Engineer: The target is a TfoX N-terminal domain-containing protein from Euryarchaeota.

Target sequence: MPFYTETESQQVREKFEEIVLPWPEVTKKKMFGSPTYSARGTIFAMLVNGGIILSQLDEAQKAALLSGTDAEYFVAHGRVIKKWVLIRIQDTGEVERFIPFIEASYHRAMK

Starting minibinder: MERLDEEEYRRLLREFRRIAREAWEDNLDDEEVRRRVRRFDRRSIDIMFRHLDELSDDVLFIYLFALEEAEEEEERRRR

The predicted pose of the binder on its target:
């Protein structure tokens, strides 16, 4: 089962890209069917059905998302990937709420 | 941590990094990546799991494919 489909997630992808593609040194590539976004060759975000994975957050930023929103660590086959925080997005208007976290992940990738 | 396990982790990390680089640079599709990770057994996956926090995101993707392939093979054997 693919992690991402355009049928389900195109609108979130378009909104996300509107925000991040203008940022310096951002590149986009599909990896394993999922749109991935890198800054200076370091991945900082990935799209899946149901939301946005941020991969470069520090521990305080992860805690803020996990305690204040519906975000979760990414889990596959019972194994928790603590580096990846999944922000759940149900409509495109919600993406703007998370810009500070998306930007934080991006800035860490730029370092 | 035993010295042998650390050497095995370094070997596995090099292999996972090579596959991640090939996937990125050669635009490998999911099936091609799955084929390349089938050679890793459960022990290898468990060794990588103990170091999960140290892995770059591209290597984490390779890890997930290897994990999924190992889980699917176990399920097939039960049938």
């Amino acid at each position: 089962m693919p992690f991402y489909t355009e049928t389900e997630s195109q609108q979130v992808r378009e909104k996300f890209e509107e925000i991040v593609l203008p940022w310096p040194e951002v590149t986009k590539k599909k990896m394993f069917g999922s749109p991935t976004y890198s800054a200076r060759g370091t991945i900082f975000a990935m799209l899946v059905n149901g939301g946005i994975i941020l991969s470069q957050l520090d521990e305080a930023q992860k805690a803020a998302l996990l305690s204040g929103t519906d975000a979760e660590y990414f889990v596959a086959h019972g194994r928790v990937i603590k580096k990846w925080v999944l922000i759940r997005i149900q409509d495109t208007g919600e993406v703007e709420r998370f810009i500070p976290f998306i930007e934080a992940s991006y800035h860490r990738a730029m370092k | 941590m035993e010295r042998l396990d650390e050497e095995e982790y370094r070997r596995l990390l090099r292999e996972f990094r090579r596959i991640a680089r090939e996937a990125w640079e050669d635009n490998l599709d999911d099936e091609e990546v799955r084929r390349r990770v089938r050679r890793f057994d459960r022990r290898s996956i468990d060794i990588m799991f103990r170091h999960l926090d140290e892995l770059s995101d591209d290597v984490l993707f390779i890890y997930l494919f290897a994990l999924e392939e190992a889980e699917e093979e176990e399920e097939r054997r039960r049938r």

Analyst: All structures and outcomes here are computed, with each swap's effect inferred from a predicted interface rather than measured.

Engineer: Binder F61, in helix 4, rests against target F32, T36, M46 and W84. Does F61P improve predicted affinity?

Analyst: No, predicted affinity drops, so the starting design remains the current lead. Proline keeps F32 and W84 and adds M31, but loses T36 and M46. It also lacks a backbone NH, which may strain the helix.

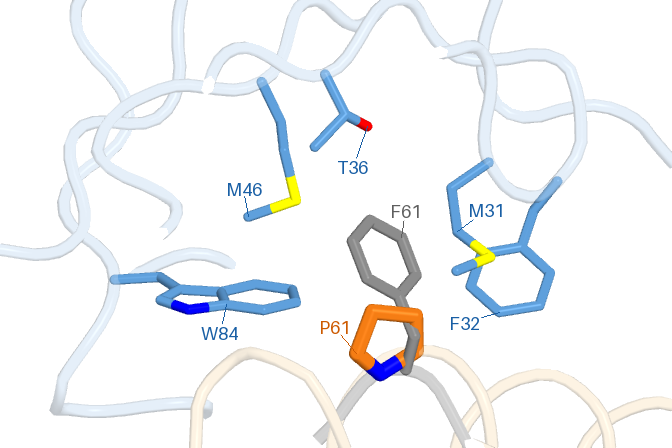
F61P beside target M31, F32, T36, M46 and W84, with the old side chain gray, the new one orange and target residues blue. Only one of the repeated predictions is pictured each time, with dashes for its possible hydrogen bonds; some don't hold up in repeat predictions, and the text doesn't count them.

Engineer: Binder D53, in helix 3, grazes target K82, and D58, in helix 4, grazes M31. Binder D57 touches I43 and W84, hydrogen-bonds to S55 and W84, and forms a salt bridge with K83. Any binding benefit from D53N, D57A and D58I?

Analyst: None, the set is a predicted liability. I58 meets target M31, but A57 keeps only nonpolar contacts. Losing the aspartate's polar network is a plausible cause, though the swaps aren't separated.

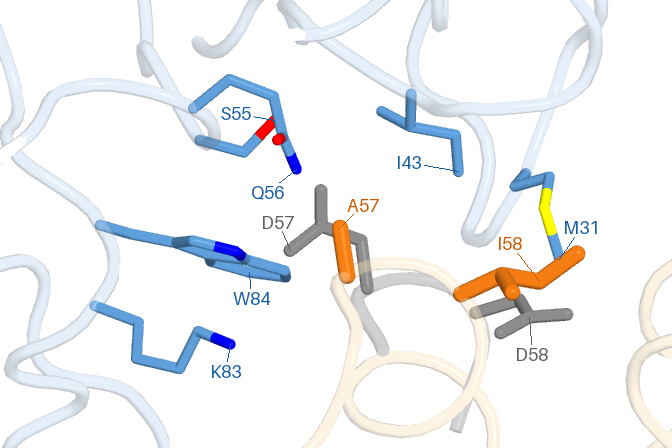
D57A and D58I with target M31, I43, S55, K83 and W84.

Engineer: Binder L60, in helix 4, lies against target I81, K83 and W84. Does L60W undermine the current lead?

Analyst: No, it keeps pace in the prediction, and we retain leucine. Tryptophan holds I81 and W84 but gives up K83, and the binder shifts. The bulk seems to be accommodated by trading contacts.

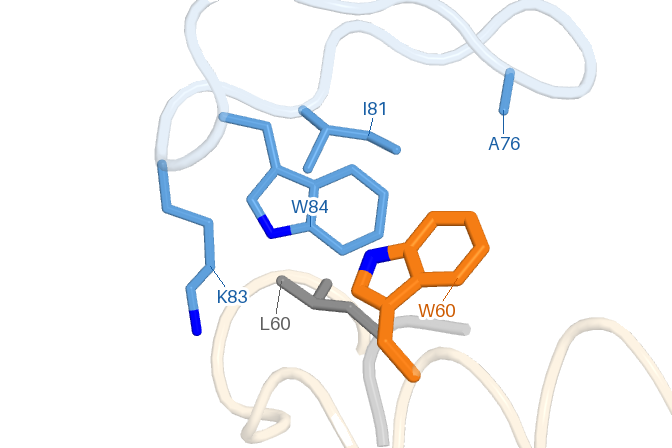
L60W near target A76, I81, K83 and W84.

Engineer: Binder F49, in helix 3, leans on target R79. Does F49Y raise predicted affinity when combined with D57M and L60K, at those sites facing target K83 and W84?

Analyst: No, predicted affinity falls sharply, and the binder's placement becomes too uncertain to read contacts. Removing an acid and adding a lysine near target K83 could be unfavorable, but no single swap can be blamed.

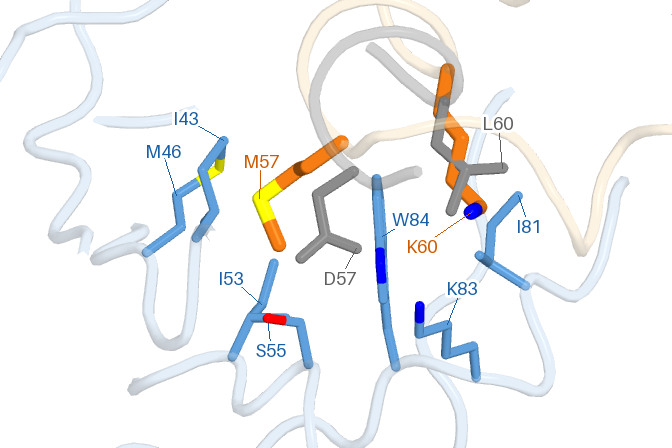
D57M and L60K with target I43, S55, I81, K83 and W84.

Engineer: Any benefit from D57F alone, replacing the binder's link to target S55, K83 and W84?

Analyst: None, it's a predicted liability. The ring contacts target I43, M46, S55 and W84, but cannot make the hydrogen bonds or salt bridge. Those appear to matter more than added nonpolar surface.

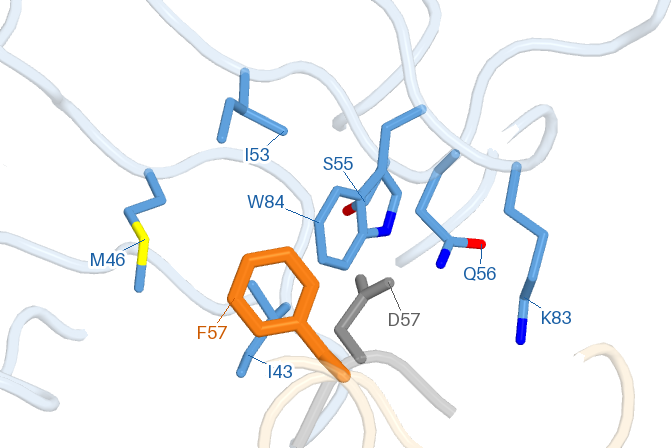
D57F among target I43, M46, S55, K83 and W84.

Engineer: Binder A23, in helix 1, touches target F32. Loop residue N27 skims K29, and E68, in helix 4, skims F3 and H77. Do A23M, N27I and E68H undermine the current lead?

Analyst: No, they keep pace in the prediction and aren't adopted. M23 adds target M31, I27 has no lasting contact, and H68 hydrogen-bonds to H77 and the M1 backbone. These extra contacts bring no net gain.

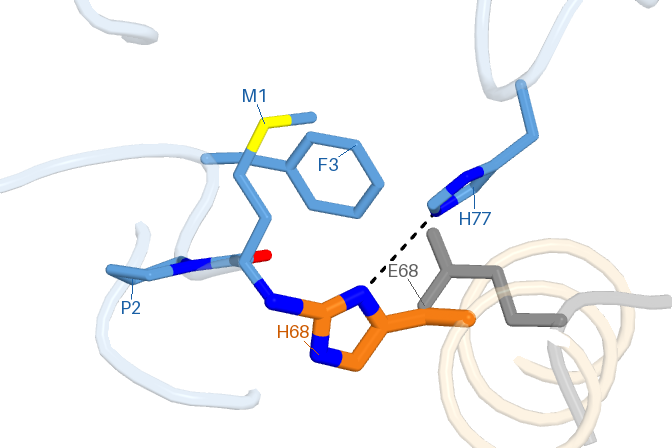
E68H near target M1, P2, F3 and H77.

Engineer: Binder F65, in helix 4, sits against target F32. Does F65Y improve predicted affinity?

Analyst: Yes, predicted affinity improves, and this variant becomes the current lead. Tyrosine keeps F32, adds F3 and hydrogen-bonds to the F32 backbone. The likely advantage is a hydroxyl that finds a partner while the ring contact survives.

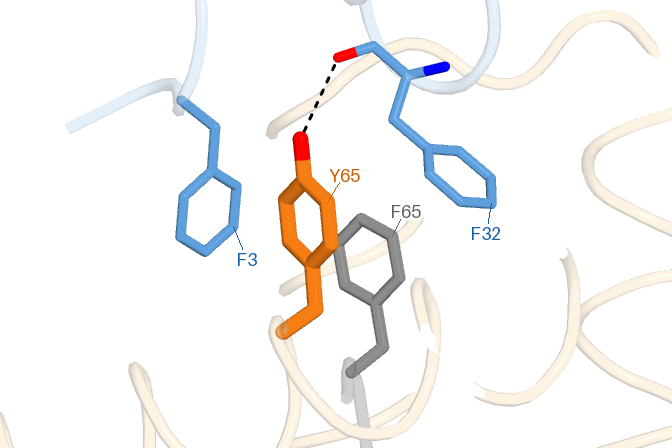
F65Y with target F3 and F32.

Engineer: Any binding benefit from N27G, where the binder's loop brushes target K29?

Analyst: No predicted benefit, no harm, so asparagine stays. Glycine makes no persistent contact, suggesting that the glancing touch contributes little.

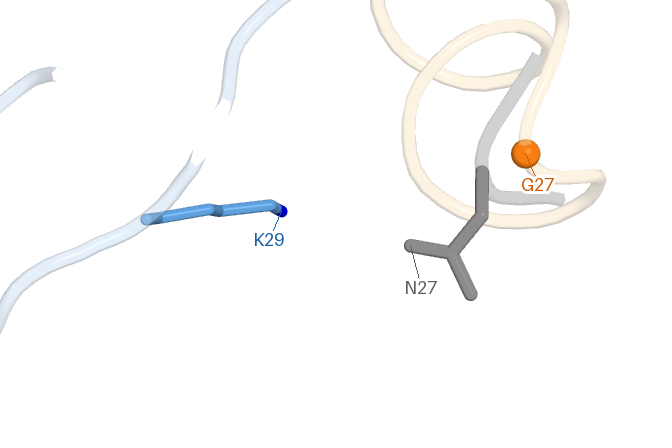
N27G near target K29.

Engineer: Binder D30, in helix 2, touches target P2. D46, in helix 3, forms a salt bridge with R79, and E72 grazes M1. Do D30Y, D46Y and E72L undermine the current lead?

Analyst: Yes, they undermine its predicted binding. Y30 keeps target P2 and hydrogen-bonds to the M1 backbone, but Y46 and L72 find no steady partner. The lost salt bridge may be responsible, though it isn't tested alone.

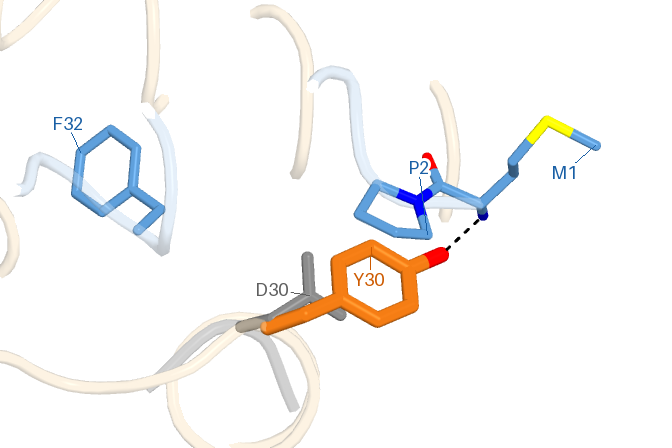
D30Y with target M1, P2 and F32.

Engineer: Binder V33, in helix 2, contacts target F32, L52 in helix 3 contacts I81, and D58 brushes M31. Do V33I, L52V and D58Q raise predicted affinity?

Analyst: Yes, it rises, and all three enter the current lead. I33 keeps target F32, V52 only skims V80 and I81, and Q58 reaches I43. Binder D53 now hydrogen-bonds to the backbone of target K82 and K83. A closer fit to that loop may help, but the credit belongs to the set.

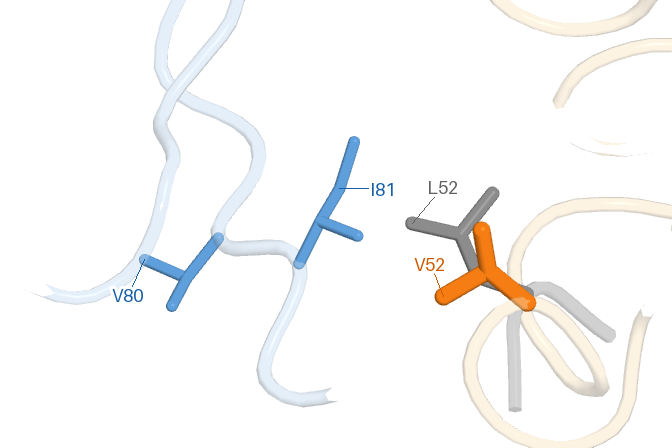
L52V beside target V80 and I81.

Engineer: Any benefit from F49Q, replacing the binder ring that lies along target R79?

Analyst: None, it's a large predicted liability. Glutamine still touches R79, but binder D53 loses its bond to the target K83 backbone, and binder L64 leaves target F74. An aromatic face may support the arginine in a way an amide cannot.

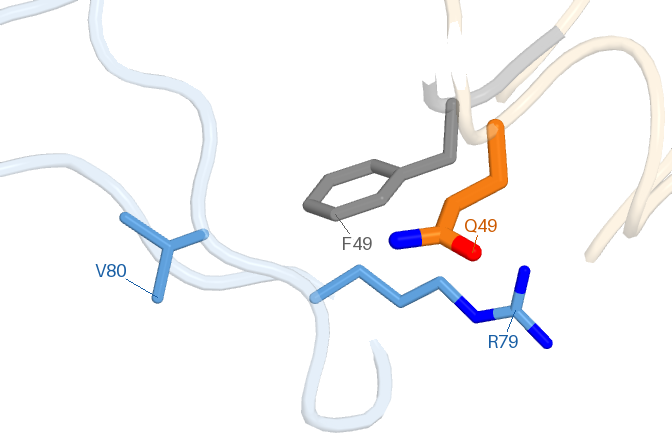
F49Q with target R79 and V80.

Engineer: Binder I33 touches target F32. In helix 4, Y63 hydrogen-bonds to target R79 and E71 rests against H77. Do I33F, Y63I and E71G undermine the current lead?

Analyst: Yes, severely, by the prediction. F33 keeps target F32, but I63 and G71 disengage, and binder D53 loses its backbone bonds to K82 and K83. Weakening the hold on the H77 and R79 region could explain it, though the swaps are confounded.

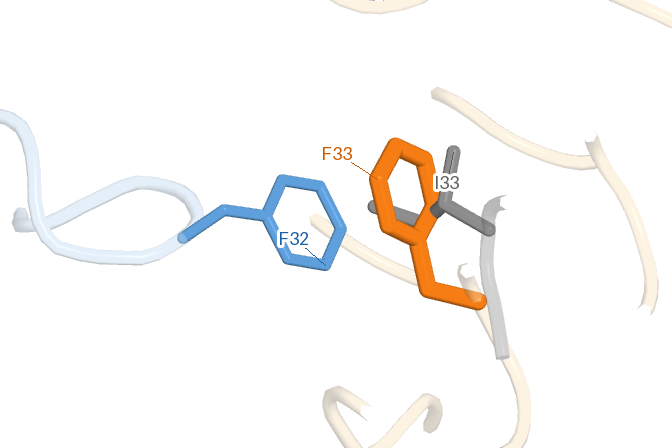
I33F beside target F32.

Engineer: Does I33V, restoring the binder's original residue against target F32, improve predicted affinity?

Analyst: No, predicted affinity is steady, and we keep isoleucine. Valine also contacts F32, so either branched side chain seems adequate. That suggests the earlier gain owes more to L52V, D58Q or both.

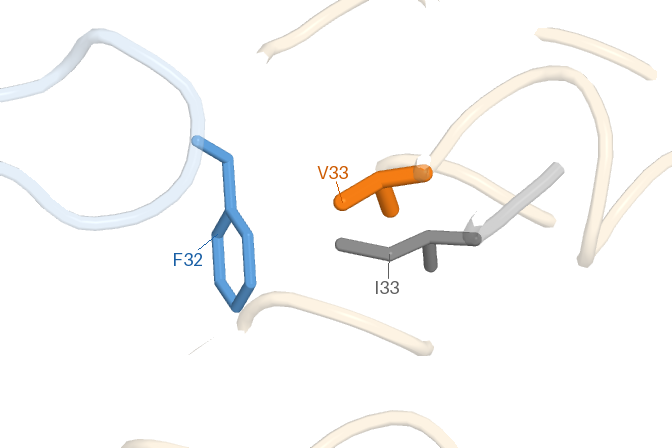
I33V beside target F32.

Engineer: Any binding benefit from Y63H, at the binder's hydrogen bond to target R79?

Analyst: None, it's a predicted liability. Histidine only grazes R79, and binder D53 again loses its bonds to the target backbone. The shorter side chain probably cannot match the reach of tyrosine's hydroxyl.

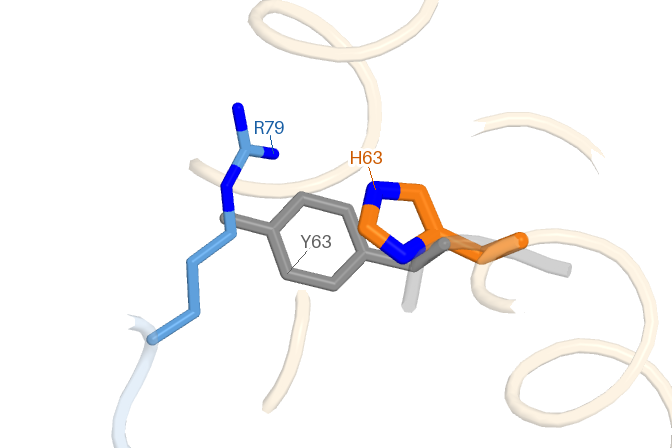
Y63H near target R79.

Engineer: Does F49Y by itself undermine what the binder's phenylalanine does against target R79?

Analyst: No, it keeps pace in the prediction, and F49 stays. Tyrosine preserves the R79 contact and adds a hydrogen bond to the V80 backbone, without net gain. Its tolerance here points toward D57M or L60K in the earlier combination, although the background differs.

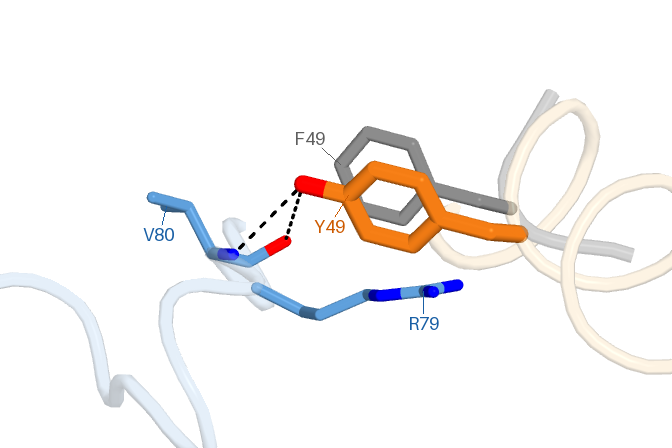
F49Y with target R79 and V80.

Engineer: Binder loop residue S56 skims target K83, L60 touches I81 and W84, and E71 touches H77. Do S56Q, L60W and E71S raise predicted affinity?

Analyst: No, it drops steeply. Q56 still only skims K83, W60 adds A76, and S71 loses H77. Binder L64 also leaves target F74. L60W alone was neutral in the starting design, so the cause may be the other swaps or a poor fit for tryptophan in this setting.

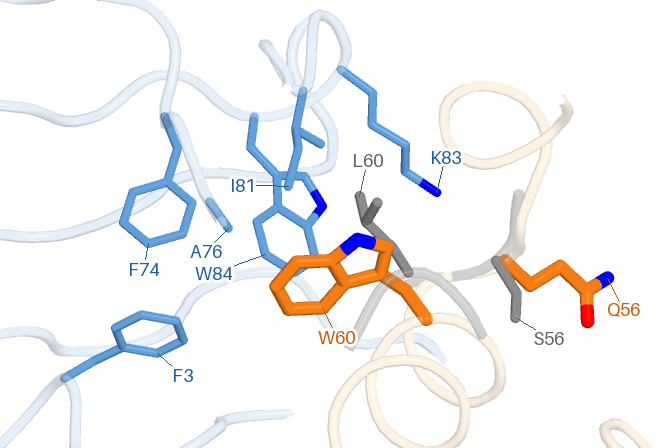
L60W and S56Q with target F74, A76, I81, K83 and W84.

Engineer: Binder A23 and helix 4's I62 both contact target F32, while D57 bonds to S55, K83 and W84. Any benefit from A23F, D57A and I62L?

Analyst: None, they are a major predicted liability. F23 and L62 contact target M31 instead of F32, with F23 also engaging K29, and A57 retains only I43. That fits the other losses on replacing D57, though leaving F32 could add to the cost.

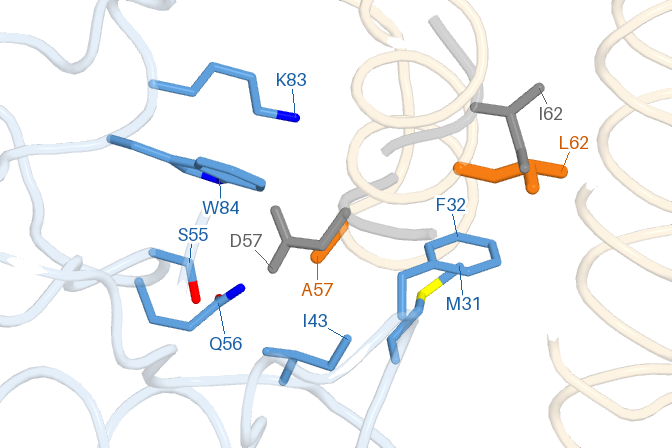
D57A and I62L with target M31, F32, I43, S55, K83 and W84.

Engineer: Does F49V undermine the current lead, where the binder's ring meets target R79?

Analyst: Yes, predicted binding is far weaker. Valine still touches R79, but the salt bridge from binder D46 to that arginine disappears. With glutamine also costly and tyrosine tolerated, the likely requirement is an aromatic ring rather than hydrophobicity alone.

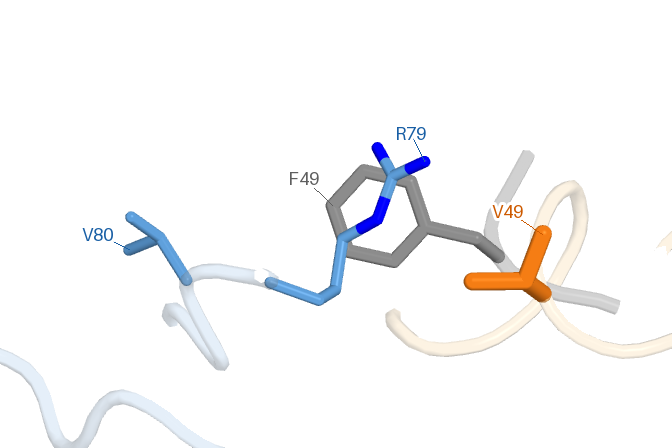
F49V with target R79 and V80.

Engineer: Binder F61 contacts target F32, T36, M46 and W84. Does F61N improve predicted affinity?

Analyst: Yes, predicted affinity improves, and this variant becomes the current lead. Asparagine keeps only F32 and W84. Elsewhere, binder V52 meets target I81, L60 meets K83, and D57 hydrogen-bonds to Q56. A smaller side chain may let its neighbors settle, provided it spares the backbone as proline may not. Its own contacts don't explain the gain.

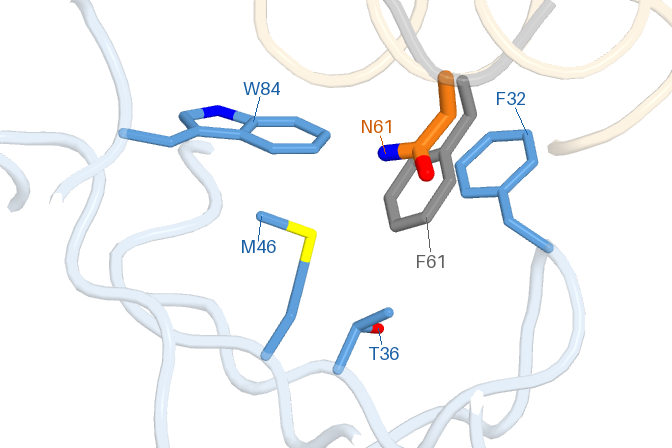
F61N with target F32, T36, M46 and W84.

Engineer: Which design comes out best overall?

Analyst: That one, carrying V33I, L52V, D58Q, F61N and F65Y. It has a confidently modelled interface and is predicted to bind far better than the start.

Final sequence: MERLDEEEYRRLLREFRRIAREAWEDNLDDEEIRRRVRRFDRRSIDIMFRHVDELSDQVLNIYLYALEEAEEEEERRRR

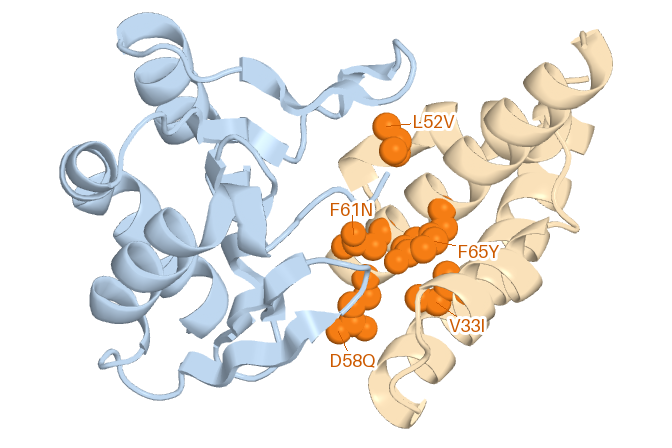
The final complex, with the target pale blue, the binder pale orange and side chains that differ from the start as orange spheres.

Engineer: What does this target want from a binder?

Analyst: The predictions favor aspartate at binder position 57, bonding to target S55, Q56, K83 and W84. Around target R79, they favor an aromatic ring at binder 49 and tyrosine at 63, probably supported by the acid at 46. Against target F32, they favor tyrosine at binder 65 and asparagine at 61, with valine or isoleucine at 33.

Binder V52 and Q58 are favored as part of a set that brings D53 to the target backbone at K82 and K83. Binder W24 covers target K29, M31 and F32, and L60, L64 and L67 line the patch from target F74 to W84, though of these only L60 is varied.

The predictions argue against nonpolar residues at 57, nonaromatic ones at 49, shorter ones at 63 and proline at 61. Trimming E71 also accompanies large predicted losses, but only in combinations. Extra bulk or contact alone is no reliable route to better predicted binding.